# An Antibody Fv on the Surface of Archaeal Peptidyl-tRNA Hydrolase

The target is peptidyl-tRNA hydrolase from an archaeon, and the antibody Fv covers a patch where helices meet a strand. Every structure here is modelled, and every effect on binding is computed, not measured.

Target sequence: MKQAIVARRDLGMGEGKLAAQVAHASLSAYEDTGRRARTEWKGSGQKKVVLGADSESQLFELADKADTQGVPYAVVRDAGHTELEPGTVTALAVGPGSETLIDRVTGELPLY

Starting design: VH: EVQLQQSGTVLARPGASVKMSCEASGYTFTGRKIHWVKQRPGQGLEWIGAINAKNGLISYIQKFKGKAKLTAVTSTTSVYMELSSLTNEDSAVYYCTLGLGEDQRDYWGQGTLVTVSA VL: EIVLTQSPVTLSVTPGDSVSLSCRASRDIYDLLHWFQQTSHESPRLLIKYATTLESGIPSRFSGSGSGTDFTLSINSVETEDFGMYFCQQIYSGKITFGGGTKLEIK

A model of the two together, with the target as the first chain:
Amino acid sequence: MKQAIVARRDLGMGEGKLAAQVAHASLSAYEDTGRRARTEWKGSGQKKVVLGADSESQLFELADKADTQGVPYAVVRDAGHTELEPGTVTALAVGPGSETLIDRVTGELPLY
Amino acid sequence: EVQLQQSGTVLARPGASVKMSCEASGYTFTGRKIHWVKQRPGQGLEWIGAINAKNGLISYIQKFKGKAKLTAVTSTTSVYMELSSLTNEDSAVYYCTLGLGEDQRDYWGQGTLVTVSA
Amino acid sequence: EIVLTQSPVTLSVTPGDSVSLSCRASRDIYDLLHWFQQTSHESPRLLIKYATTLESGIPSRFSGSGSGTDFTLSINSVETEDFGMYFCQQIYSGKITFGGGTKLEIK
């Protein structure tokens, strides 16, 4: 079981902002996940991987894959309390789910 | 039960635009994508793109970027496709469908025939 | 991106024959492939999902096999209602592609 969070490297987010956006993405995708998968992921240590993407387009392509394959996902937008333009897409979380299922969506991306 | 009702036949001239509709009726889905598929006479199926009205996700195949525009009313199960700068190659039947992804039920509209002629 | 190549292009058979239709993907798509039937100028109909799972209401003479890059749709004892077009479709990518189709026609 794992969850993959894809964050935009091209935005140059500070460490605190990145951490907040990753946390928000993780929670949002978890809330859309079925009870069995949620329980299994929590019981196995809530494994997370943070991956890097270089454009909004890349994040939406991954969201498309997740949506088409029926994998829970959430897209996170910045609320506008920073240097980023309000509504800026910052991160995508995929899962939690089996590692095989998550890898079908994100397995080729580098670590952040 | 779910039905996808598409708008009627369109006769158009080259260079014009057409906007067609796809209305879902019956028990509502949880906001799954609605896909659009082109089929020219005697030819295979060509995916145009899809829209998820719940979260605003829109995708197009490269060939149709700038050619097709998908929209939806956020509170409804209705979607629209606008084709611009029509040519003879746009003459086809266009289907909307809920059946190309993880969706457990296969629902297709009846198709909209578009004929482009001078 | 993902090209699906179907063969043969046309298959001429007599009712009662058993046939296999091939779909080959340009990359590994796991089991993320569907099969559709289109008869008599109607909208396409889903036959098989995830390479092997028969859709509800589809006769058991239809079956699917394969994974990765090679997929097969089998019809055990073709019936007259089965003649028409068959398409494979991948769901690995969010940008859907179809195979070119196989026409199943009466000999």
């Amino acid at each position: 079981m794992k969850q993959a969070i894809v964050a935009r490297r091209d935005l140059g987010m500070g460490e605190g902002k990145l951490a907040a956006q990753v946390a928000h993405a993780s929670l949002s995708a978890y809330e859309d996940t079925g009870r069995r998968a949620r329980t299994e992921w929590k019981g196995s240590g809530q494994k997370k991987v943070v991956l890097g993407a270089d454009s909004e387009s890349q994040l939406f392509e991954l969201a498309d894959k997740a949506d088409t394959q029926g994998v829970p996902y959430a897209v996170v937008r910045d609320a506008g309390h920073t240097e980023l333009e309000p509504g800026t897409v910052t991160a995508l979380a995929v899962g939690p789910g089996s590692e095989t299922l998550i890898d079908r969506v994100t397995g080729e991306l580098p670590l952040y | 039960e779910v039905q996808l009702q598409q708008s009627g036949t369109v006769l158009a001239r080259p260079g014009a635009s057409v906007k067609m509709s796809c209305e879902a009726s019956g028990y509502t889905f949880t906001g799954r994508k609605i896909h659009w598929v082109k089929q020219r006479p005697g030819q295979g199926l060509e995916w145009i793109g899809a829209i998820n009205a719940k979260n605003g996700l829109i995708s197009y195949i490269q060939k149709f970027k700038g050619k097709a525009k998908l929209t939806a009313v956020t509170s409804t199960t209705s979607v629209y496709m606008e084709l611009s700068s029509l040519t003879n190659e746009d003459s086809a039947v266009y289907y909307c469908t809920l059946g190309l992804g993880e969706d457990q039920r296969d629902y297709w509209g009846q198709g909209t025939l578009v004929t482009v002629s001078a | 991106e993902i090209v699906l190549t179907q063969s043969p292009v046309t298959l001429s058979v007599t009712p009662g024959d058993s046939v296999s239709l091939s779909c080959r993907a340009s990359r590994d798509i796991y089991d993320l492939l569907h099969w559709f039937q289109q008869t008599s100028h109607e909208s396409p109909r889903l036959l098989i999902k995830y390479a092997t799972t028969l859709e509800s209401g589809i006769p058991s003479r239809f079956s699917g096999s394969g994974s990765g890059t090679d997929f097969t749709l089998s019809i055990n004892s073709v019936e007259t209602e089965d003649f028409g077009m068959y398409f494979c479709q991948q769901i690995y990518s969010g940008k859907i592609t179809f195979g070119g189709g196989t026409k199943l026609e009466i000999k």

Numbering runs sequentially along each chain as shown. The target's helices present acids D32, D64 and D67 beside basic K65 and R104, and its strand presents Y73, A74 and V75. In the starting model, the heavy chain faces the acids and the strand, while the light chain lies mostly around T68, Q69 and R104. Each design below is compared with the current lead, the best so far.

## 1. Heavy-chain N55F

Problem: Residue 55 sits in CDR-H2. Can an aromatic ring replace its small polar side chain?

Solution: Predicted binding is reduced, so the starting design stays the lead. N55 hydrogen-bonds to the target's Y73, and phenylalanine's side chain cannot replace that bond. The loss may contribute, but the model does not place F55 reliably, so its new contacts are unknown.

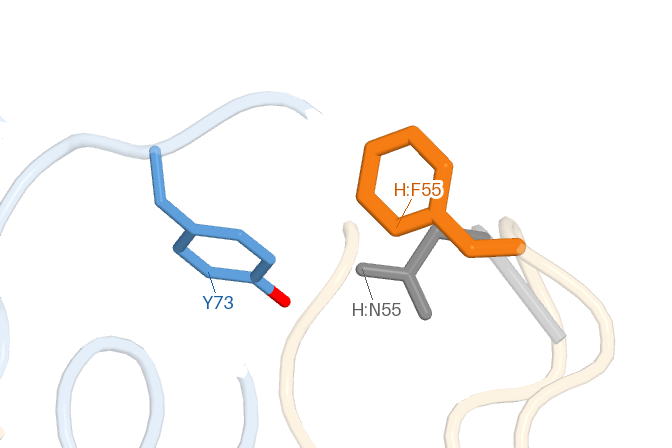
Heavy-chain N55F, with the variant laid onto the earlier design's pose, near target Y73; old side chain gray, new one orange, target blue. The close-ups each come from a single predicted structure, whose polar contacts are dashed; the text goes by what most predictions agree on, which may be fewer bonds.

## 2. Heavy-chain K33M

Problem: Residue 33, in CDR-H1, faces the acidic helix. Can an uncharged side chain of similar length serve there?

Solution: This substitution is predicted to be damaging, and K33 stays. The lysine forms a salt bridge with the target's D64, rests against D67 and hydrogen-bonds to T68. Methionine has no charge to keep the salt bridge, a plausible cost in this setting, though M33 has no dependable modelled position.

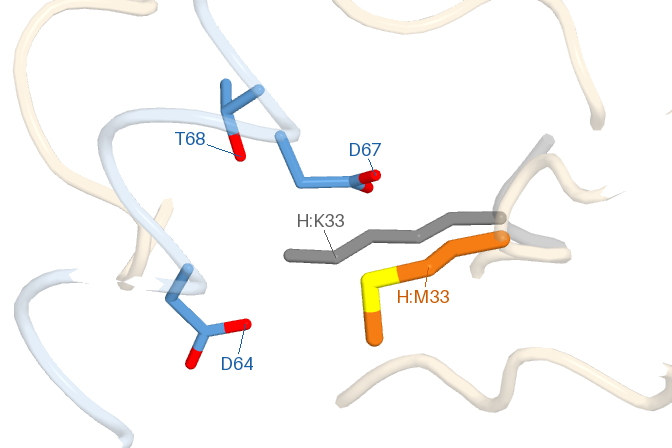
Heavy-chain K33M, with the variant laid onto the earlier design's pose, near target D64, D67 and T68.

## 3. Heavy-chain N55Y / light-chain L32S

Problem: CDR-H2 gains a tyrosine while CDR-L1 trades a greasy leucine for a small polar serine. What does the pair do?

Solution: Predicted binding is improved, and both substitutions enter the lead. Y55 spreads over the target's Y73, A74 and V75, and its side chain hydrogen-bonds to the backbone of V75. S32 keeps only a light touch on Q69, where L32 had covered Q69 and R104. The pose also shifts, costing L57 its contacts with A63 and D64. The broader aromatic contact probably helps, but the pair is not separated.

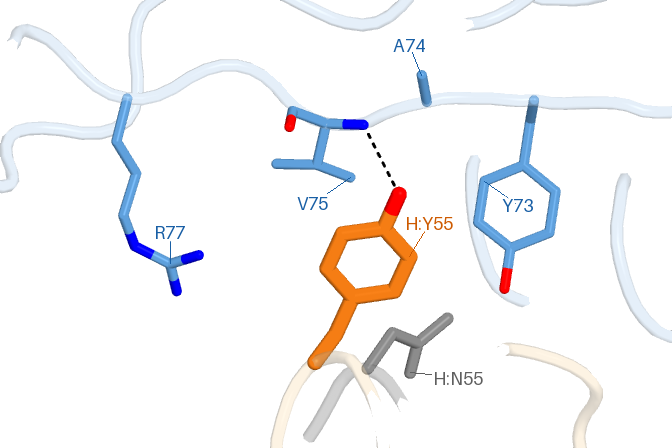
Heavy-chain N55Y near target Y73, A74, V75 and R77.

## 4. Heavy-chain G31A / heavy-chain L57M / light-chain I91V

Problem: Three modest changes fall in CDR-H1, CDR-H2 and CDR-L3. Are they small enough to pass?

Solution: Together they are predicted to be strongly damaging; none is kept. In the lead, G31 makes a backbone hydrogen bond to the target's Y73, L57 sits against F60, and I91 covers T68 and Q69 with a backbone hydrogen bond to Q69. The replacements are not reliably placed, so the contacts cannot show which one hurts.

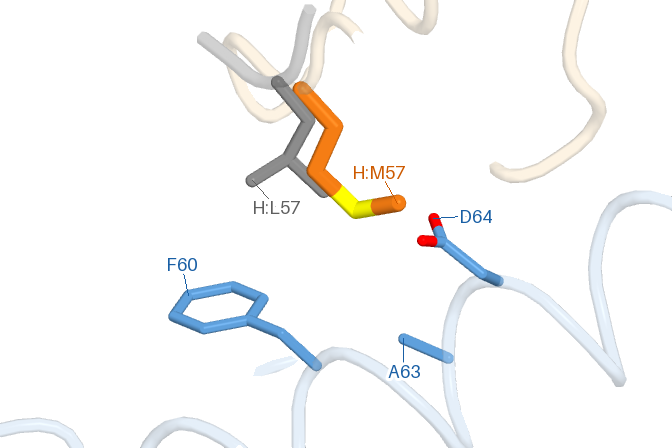
Heavy-chain L57M, with the variant laid onto the earlier design's pose, near target F60, A63 and D64.

## 5. Heavy-chain G99K / light-chain S32R / light-chain S93N

Problem: CDR-H3 and CDR-L1 each gain a positive charge, and CDR-L3 gains a larger polar side chain. Does this surface welcome them?

Solution: Predicted binding is greatly reduced, and the lead is unchanged. The original residues make only slight contact, with the target's T68, Q69 and K65 respectively. R32 may meet repulsion from basic R104 nearby, but no new side chain is confidently positioned and the three effects stay mixed.

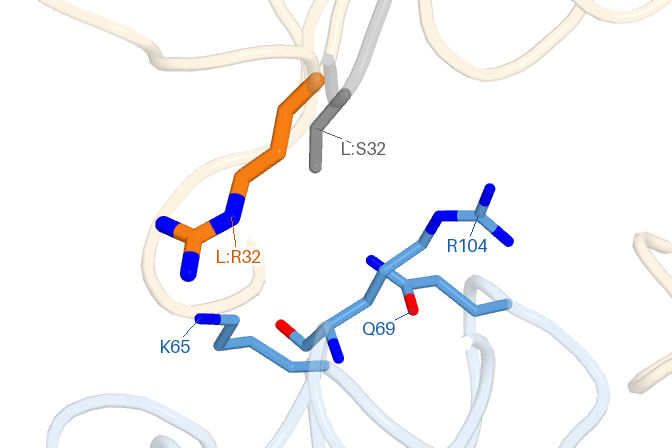
Light-chain S32R, with the variant laid onto the earlier design's pose, near target K65, Q69 and R104.

## 6. Heavy-chain R32L / heavy-chain Y55F / light-chain Y92W

Problem: CDR-H1 loses a charge, CDR-H2 loses a hydroxyl, and CDR-L3 gains a bulkier ring. Can the interface absorb all three?

Solution: No: a large loss of binding is predicted, and the lead keeps R32, Y55 and Y92. R32 forms a salt bridge with the target's D67, which leucine cannot maintain; that is a likely contributor. Y55 covers the strand, while Y92 only grazes K65. With the new side chains unresolved, the blame cannot be divided.

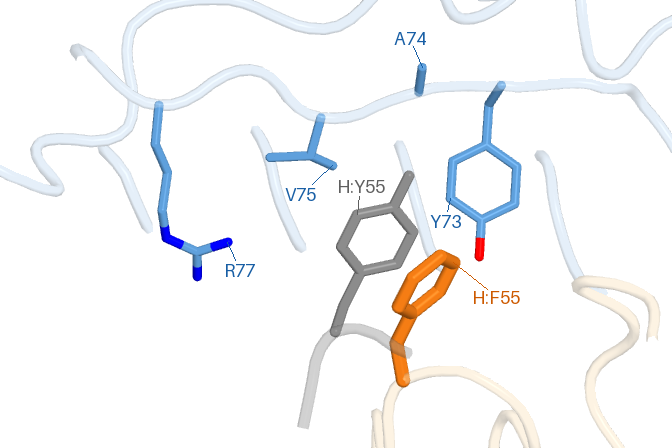
Heavy-chain Y55F, with the variant laid onto the earlier design's pose, near target Y73, A74, V75 and R77.

## 7. Heavy-chain Y55F / heavy-chain G101S / light-chain I91T

Problem: Phenylalanine is placed at 55 again, now with a serine in CDR-H3 and a threonine in CDR-L3. How does this combination fare?

Solution: It is predicted to be advantageous, and all three substitutions join the lead. F55 still covers the target's Y73, A74 and V75; a backbone hydrogen bond to R77 replaces the tyrosine side chain's bond to V75. T91 contacts T68 and bonds to it through its backbone, while S101, like G101, only brushes G70. As the pose shifts, heavy-chain H35 gains a bond to D67, and light-chain S32 and Y50 gain bonds to Q69. Retained nonpolar contact at 55 fits the result, but no single change earns the credit.

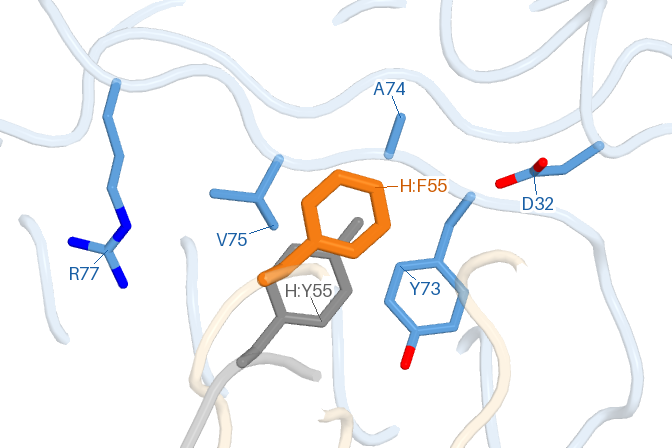
Heavy-chain Y55F near target D32, Y73, A74, V75 and R77.

## 8. Heavy-chain L57F / heavy-chain L100F

Problem: Two leucines, one in CDR-H2 and one in CDR-H3, become phenylalanines. Is more aromatic surface better?

Solution: Predicted binding is far lower, so both leucines stay. F57 actually gains contact with the target's A63 and D64 while keeping F60. Elsewhere, F55 loses A74 and its backbone bond to R77, and H35 loses its bond to D67. The larger rings may disturb their neighbors, though the two are not tested apart.

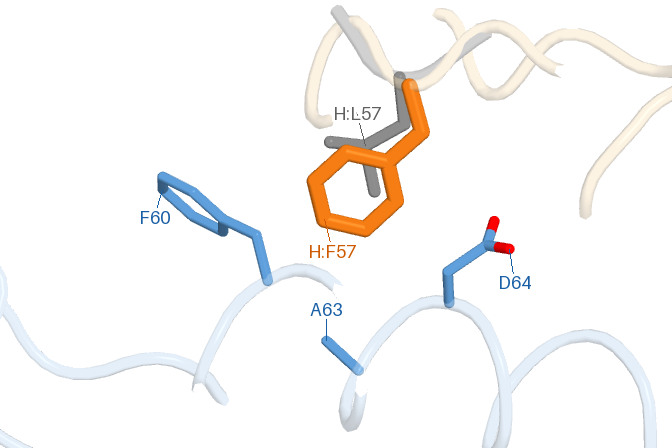
Heavy-chain L57F, with the old binder laid onto the new pose, near target F60, A63 and D64.

## 9. Heavy-chain K33R

Problem: One positive charge replaces another in CDR-H1. Does the shape of the charged group matter?

Solution: The change is predicted to improve binding, and R33 enters the lead. It keeps the salt bridge with the target's D64 and the backbone bond to D67, then adds contact along D64 and a hydrogen bond to Y73. Arginine's larger polar group probably explains the wider reach. This is a lone substitution, so the predicted gain belongs to it.

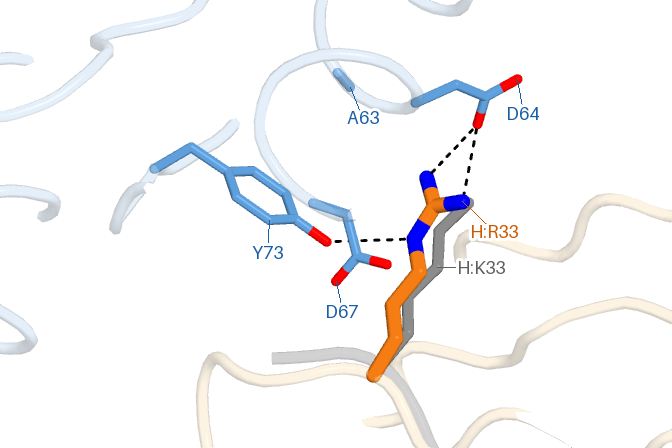
Heavy-chain K33R near target A63, D64, D67 and Y73.

## 10. Heavy-chain G31D / heavy-chain S59F / light-chain I96V

Problem: CDR-H1 gains an acid, CDR-H2 a ring, and CDR-L3 a slightly smaller nonpolar side chain. What follows?

Solution: The set is predicted to be severely damaging and is dropped. V96 still touches the target's T68, and F59 rests on D64, but D31 finds no lasting partner. R33 loses its bonds to Y73 and D67. A negative charge placed near the target's D32 may be repelled, although the other two changes could also contribute.

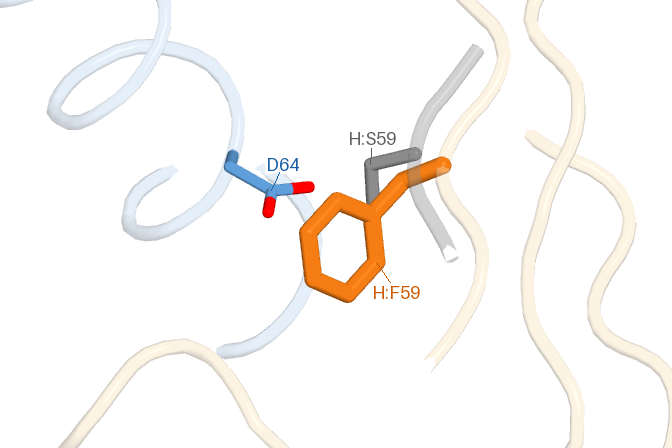
Heavy-chain S59F near target D64.

## 11. Heavy-chain K54Y / light-chain K95N

Problem: Two lysines, in CDR-H2 and CDR-L3, become uncharged. Are their charges needed?

Solution: Predicted binding falls sharply, and both lysines remain. K54 forms a salt bridge with the target's D32, and K95 forms one with D64; neither replacement holds a stable contact. New contacts from T30, L100 and E102 do not make up the difference. Losing two attractive charge pairs is the likely reason, with their shares unknown.

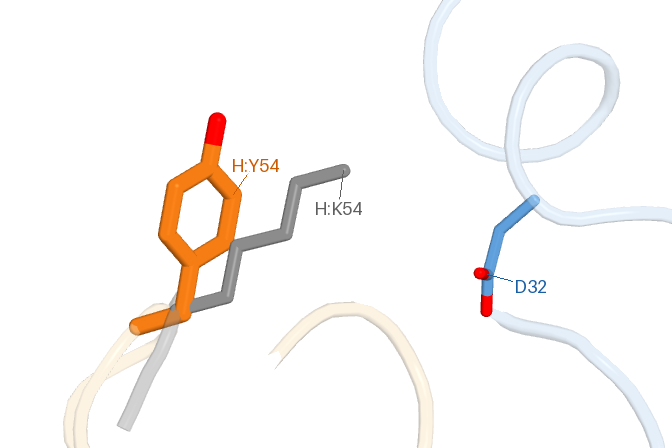
Heavy-chain K54Y near target D32.

## 12. Heavy-chain S101Q / light-chain Y50P

Problem: CDR-H3 receives a longer polar side chain while CDR-L2 swaps tyrosine for proline. Does the trade pay?

Solution: Far weaker binding is predicted, and the lead stands. Q101 gains a hydrogen bond to the backbone of the target's E31. Y50, however, had bonded to the backbone of Q69 and rested on R104, whereas P50 only grazes R35. Proline's lack of a hydroxyl and an aromatic ring may explain part of the loss, but the pose shifts and the changes are paired.

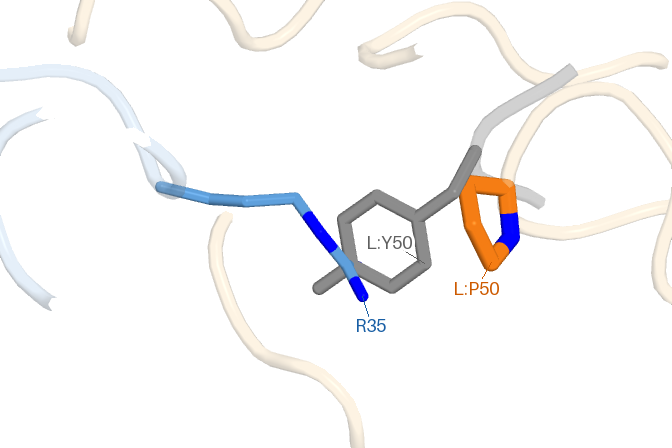
Light-chain Y50P, with the old binder laid onto the new pose, near target R35.

## 13. Heavy-chain S101N / heavy-chain E102A

Problem: Neighboring CDR-H3 residues change, one to a larger amide and one to a small nonpolar side chain. Is the new arrangement better?

Solution: Predicted binding is reduced, so S101 and E102 stay. N101 gains hydrogen bonds to the target's D67 and contact with T68, but A102 gives up E102's contact with L101. R33 also loses Y73, and H35 loses D67. The new bonds may not repay these losses; the pair cannot be untangled.

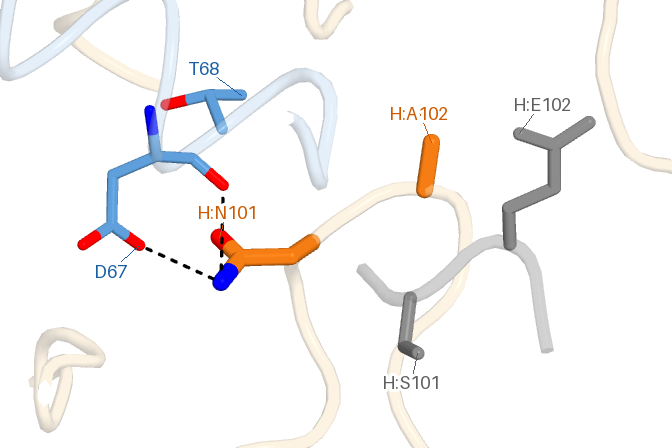
Heavy-chain S101N and E102A, with the old binder laid onto the new pose, near target D67 and T68.

## 14. Heavy-chain R33K / heavy-chain F55Y / light-chain S32L

Problem: Three positions return to residues seen in earlier designs. Do those residues still suit the interface?

Solution: The trio is predicted to be damaging and is not adopted. K33 keeps its salt bridge with the target's D64 but loses the bond to Y73. Y55 bonds to the backbone of V75 but gives up A74 and the backbone bond to R77, while L32 touches Q69 without S32's hydrogen bond. K54 also loses its salt bridge with D32, a plausible cost among several.

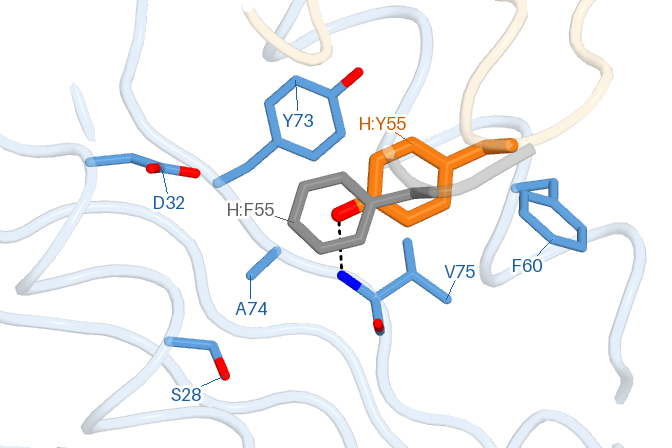
Heavy-chain F55Y near target S28, D32, F60, Y73, A74 and V75.

## 15. Heavy-chain R33M / light-chain Y30K

Problem: Methionine returns to position 33, this time with a lysine in CDR-L1. Does the changed setting matter?

Solution: Predicted binding is improved, and both substitutions enter the lead. M33 loses the salt bridge with the target's D64 and the bond to Y73, but still rests on D64 and D67 and keeps its backbone bond to D67. Neither Y30 nor K30 holds a lasting contact. The contacts do not explain the gain, and the pair is not separated.

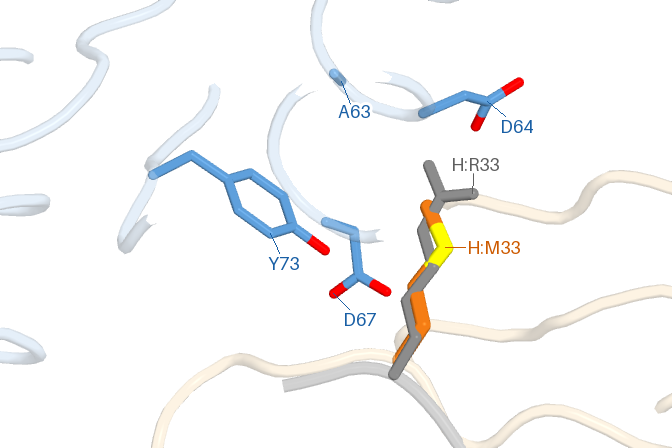
Heavy-chain R33M near target A63, D64, D67 and Y73.

## 16. Heavy-chain T30L / heavy-chain S59H / light-chain G94Y

Problem: Larger side chains enter CDR-H1, CDR-H2 and CDR-L3. Is there room for them?

Solution: Predicted binding drops by a large margin, and the lead is unchanged. H59 keeps the hydrogen bond to the target's D64 and adds contact there; Y94 reaches E61 and D64; L30, like T30, only skims D32. More contact does not mean a better prediction here. Added bulk may be poorly accommodated, but which residue matters is unclear.

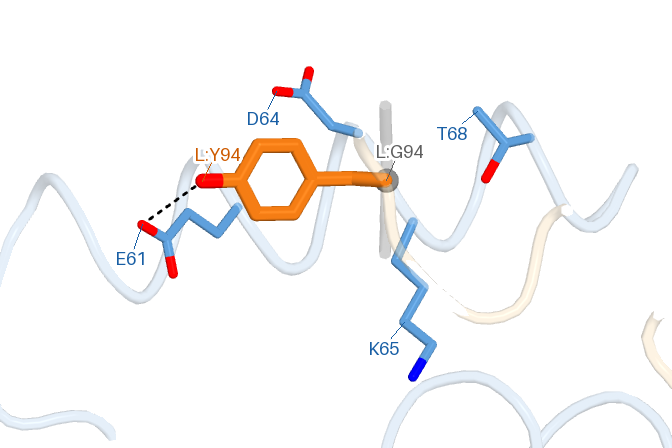
Light-chain G94Y near target E61, D64, K65 and T68.

## 17. Heavy-chain S59A / light-chain G94A

Problem: The same CDR-H2 and CDR-L3 positions now receive alanine. Do minimal side chains fit better?

Solution: This pair, too, is predicted to be highly damaging, so S59 and G94 remain. A59 cannot make the side-chain hydrogen bond that S59 forms with the target's D64, a likely cost. A94 gains contact with D64, which does not rescue the design.

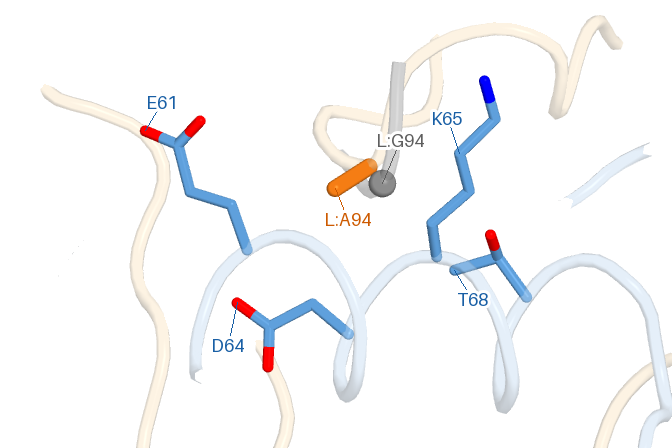
Light-chain G94A near target E61, D64, K65 and T68.

## The final design

Final design: VH: EVQLQQSGTVLARPGASVKMSCEASGYTFTGRMIHWVKQRPGQGLEWIGAINAKFGLISYIQKFKGKAKLTAVTSTTSVYMELSSLTNEDSAVYYCTLGLSEDQRDYWGQGTLVTVSA VL: EIVLTQSPVTLSVTPGDSVSLSCRASRDIKDSLHWFQQTSHESPRLLIKYATTLESGIPSRFSGSGSGTDFTLSINSVETEDFGMYFCQQTYSGKITFGGGTKLEIK

The lead from design 15 is the overall best, with binding predicted to be far better than at the start. It carries heavy-chain K33M, N55F and G101S, and light-chain Y30K, L32S and I91T.

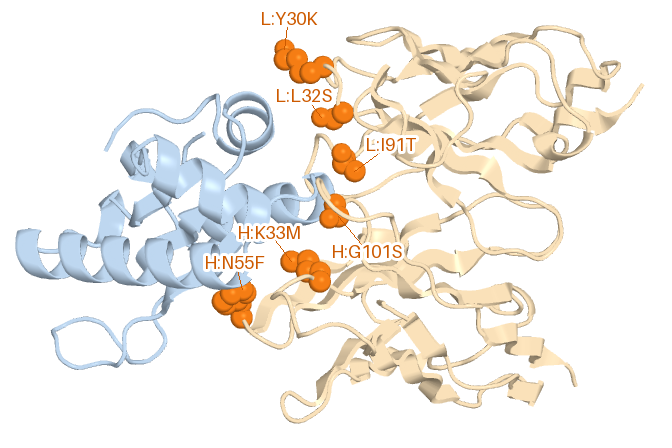
The whole final complex, target pale blue and binder pale orange, with side chains that differ from the start as orange spheres.

## What this target wants from a binder

The predictions favor a broad nonpolar or aromatic side chain at heavy-chain 55, against the target's Y73, A74 and V75. Position 33 needs a long side chain lying along D64 and D67: arginine improves on lysine in isolation, and methionine works later. Yet N55F and K33M each look damaging alone in the starting design, so a residue's value depends on its surroundings.

Around this core, the predictions favor keeping positive charge at heavy-chain K54 and light-chain K95, facing D32 and D64, and the small, polar S59 beside D64. On the light chain, Y50 suits Q69 and R104, S32 bonds to Q69, and T91 sits well against T68 and Q69.

What looks best avoided is a negative charge near D32, added positive charge near R104, and extra bulk at heavy-chain 57 or light-chain 94, where even alanine appears in a poor design. Most of these warnings come from combined substitutions, so they are leads to test singly, not settled rules.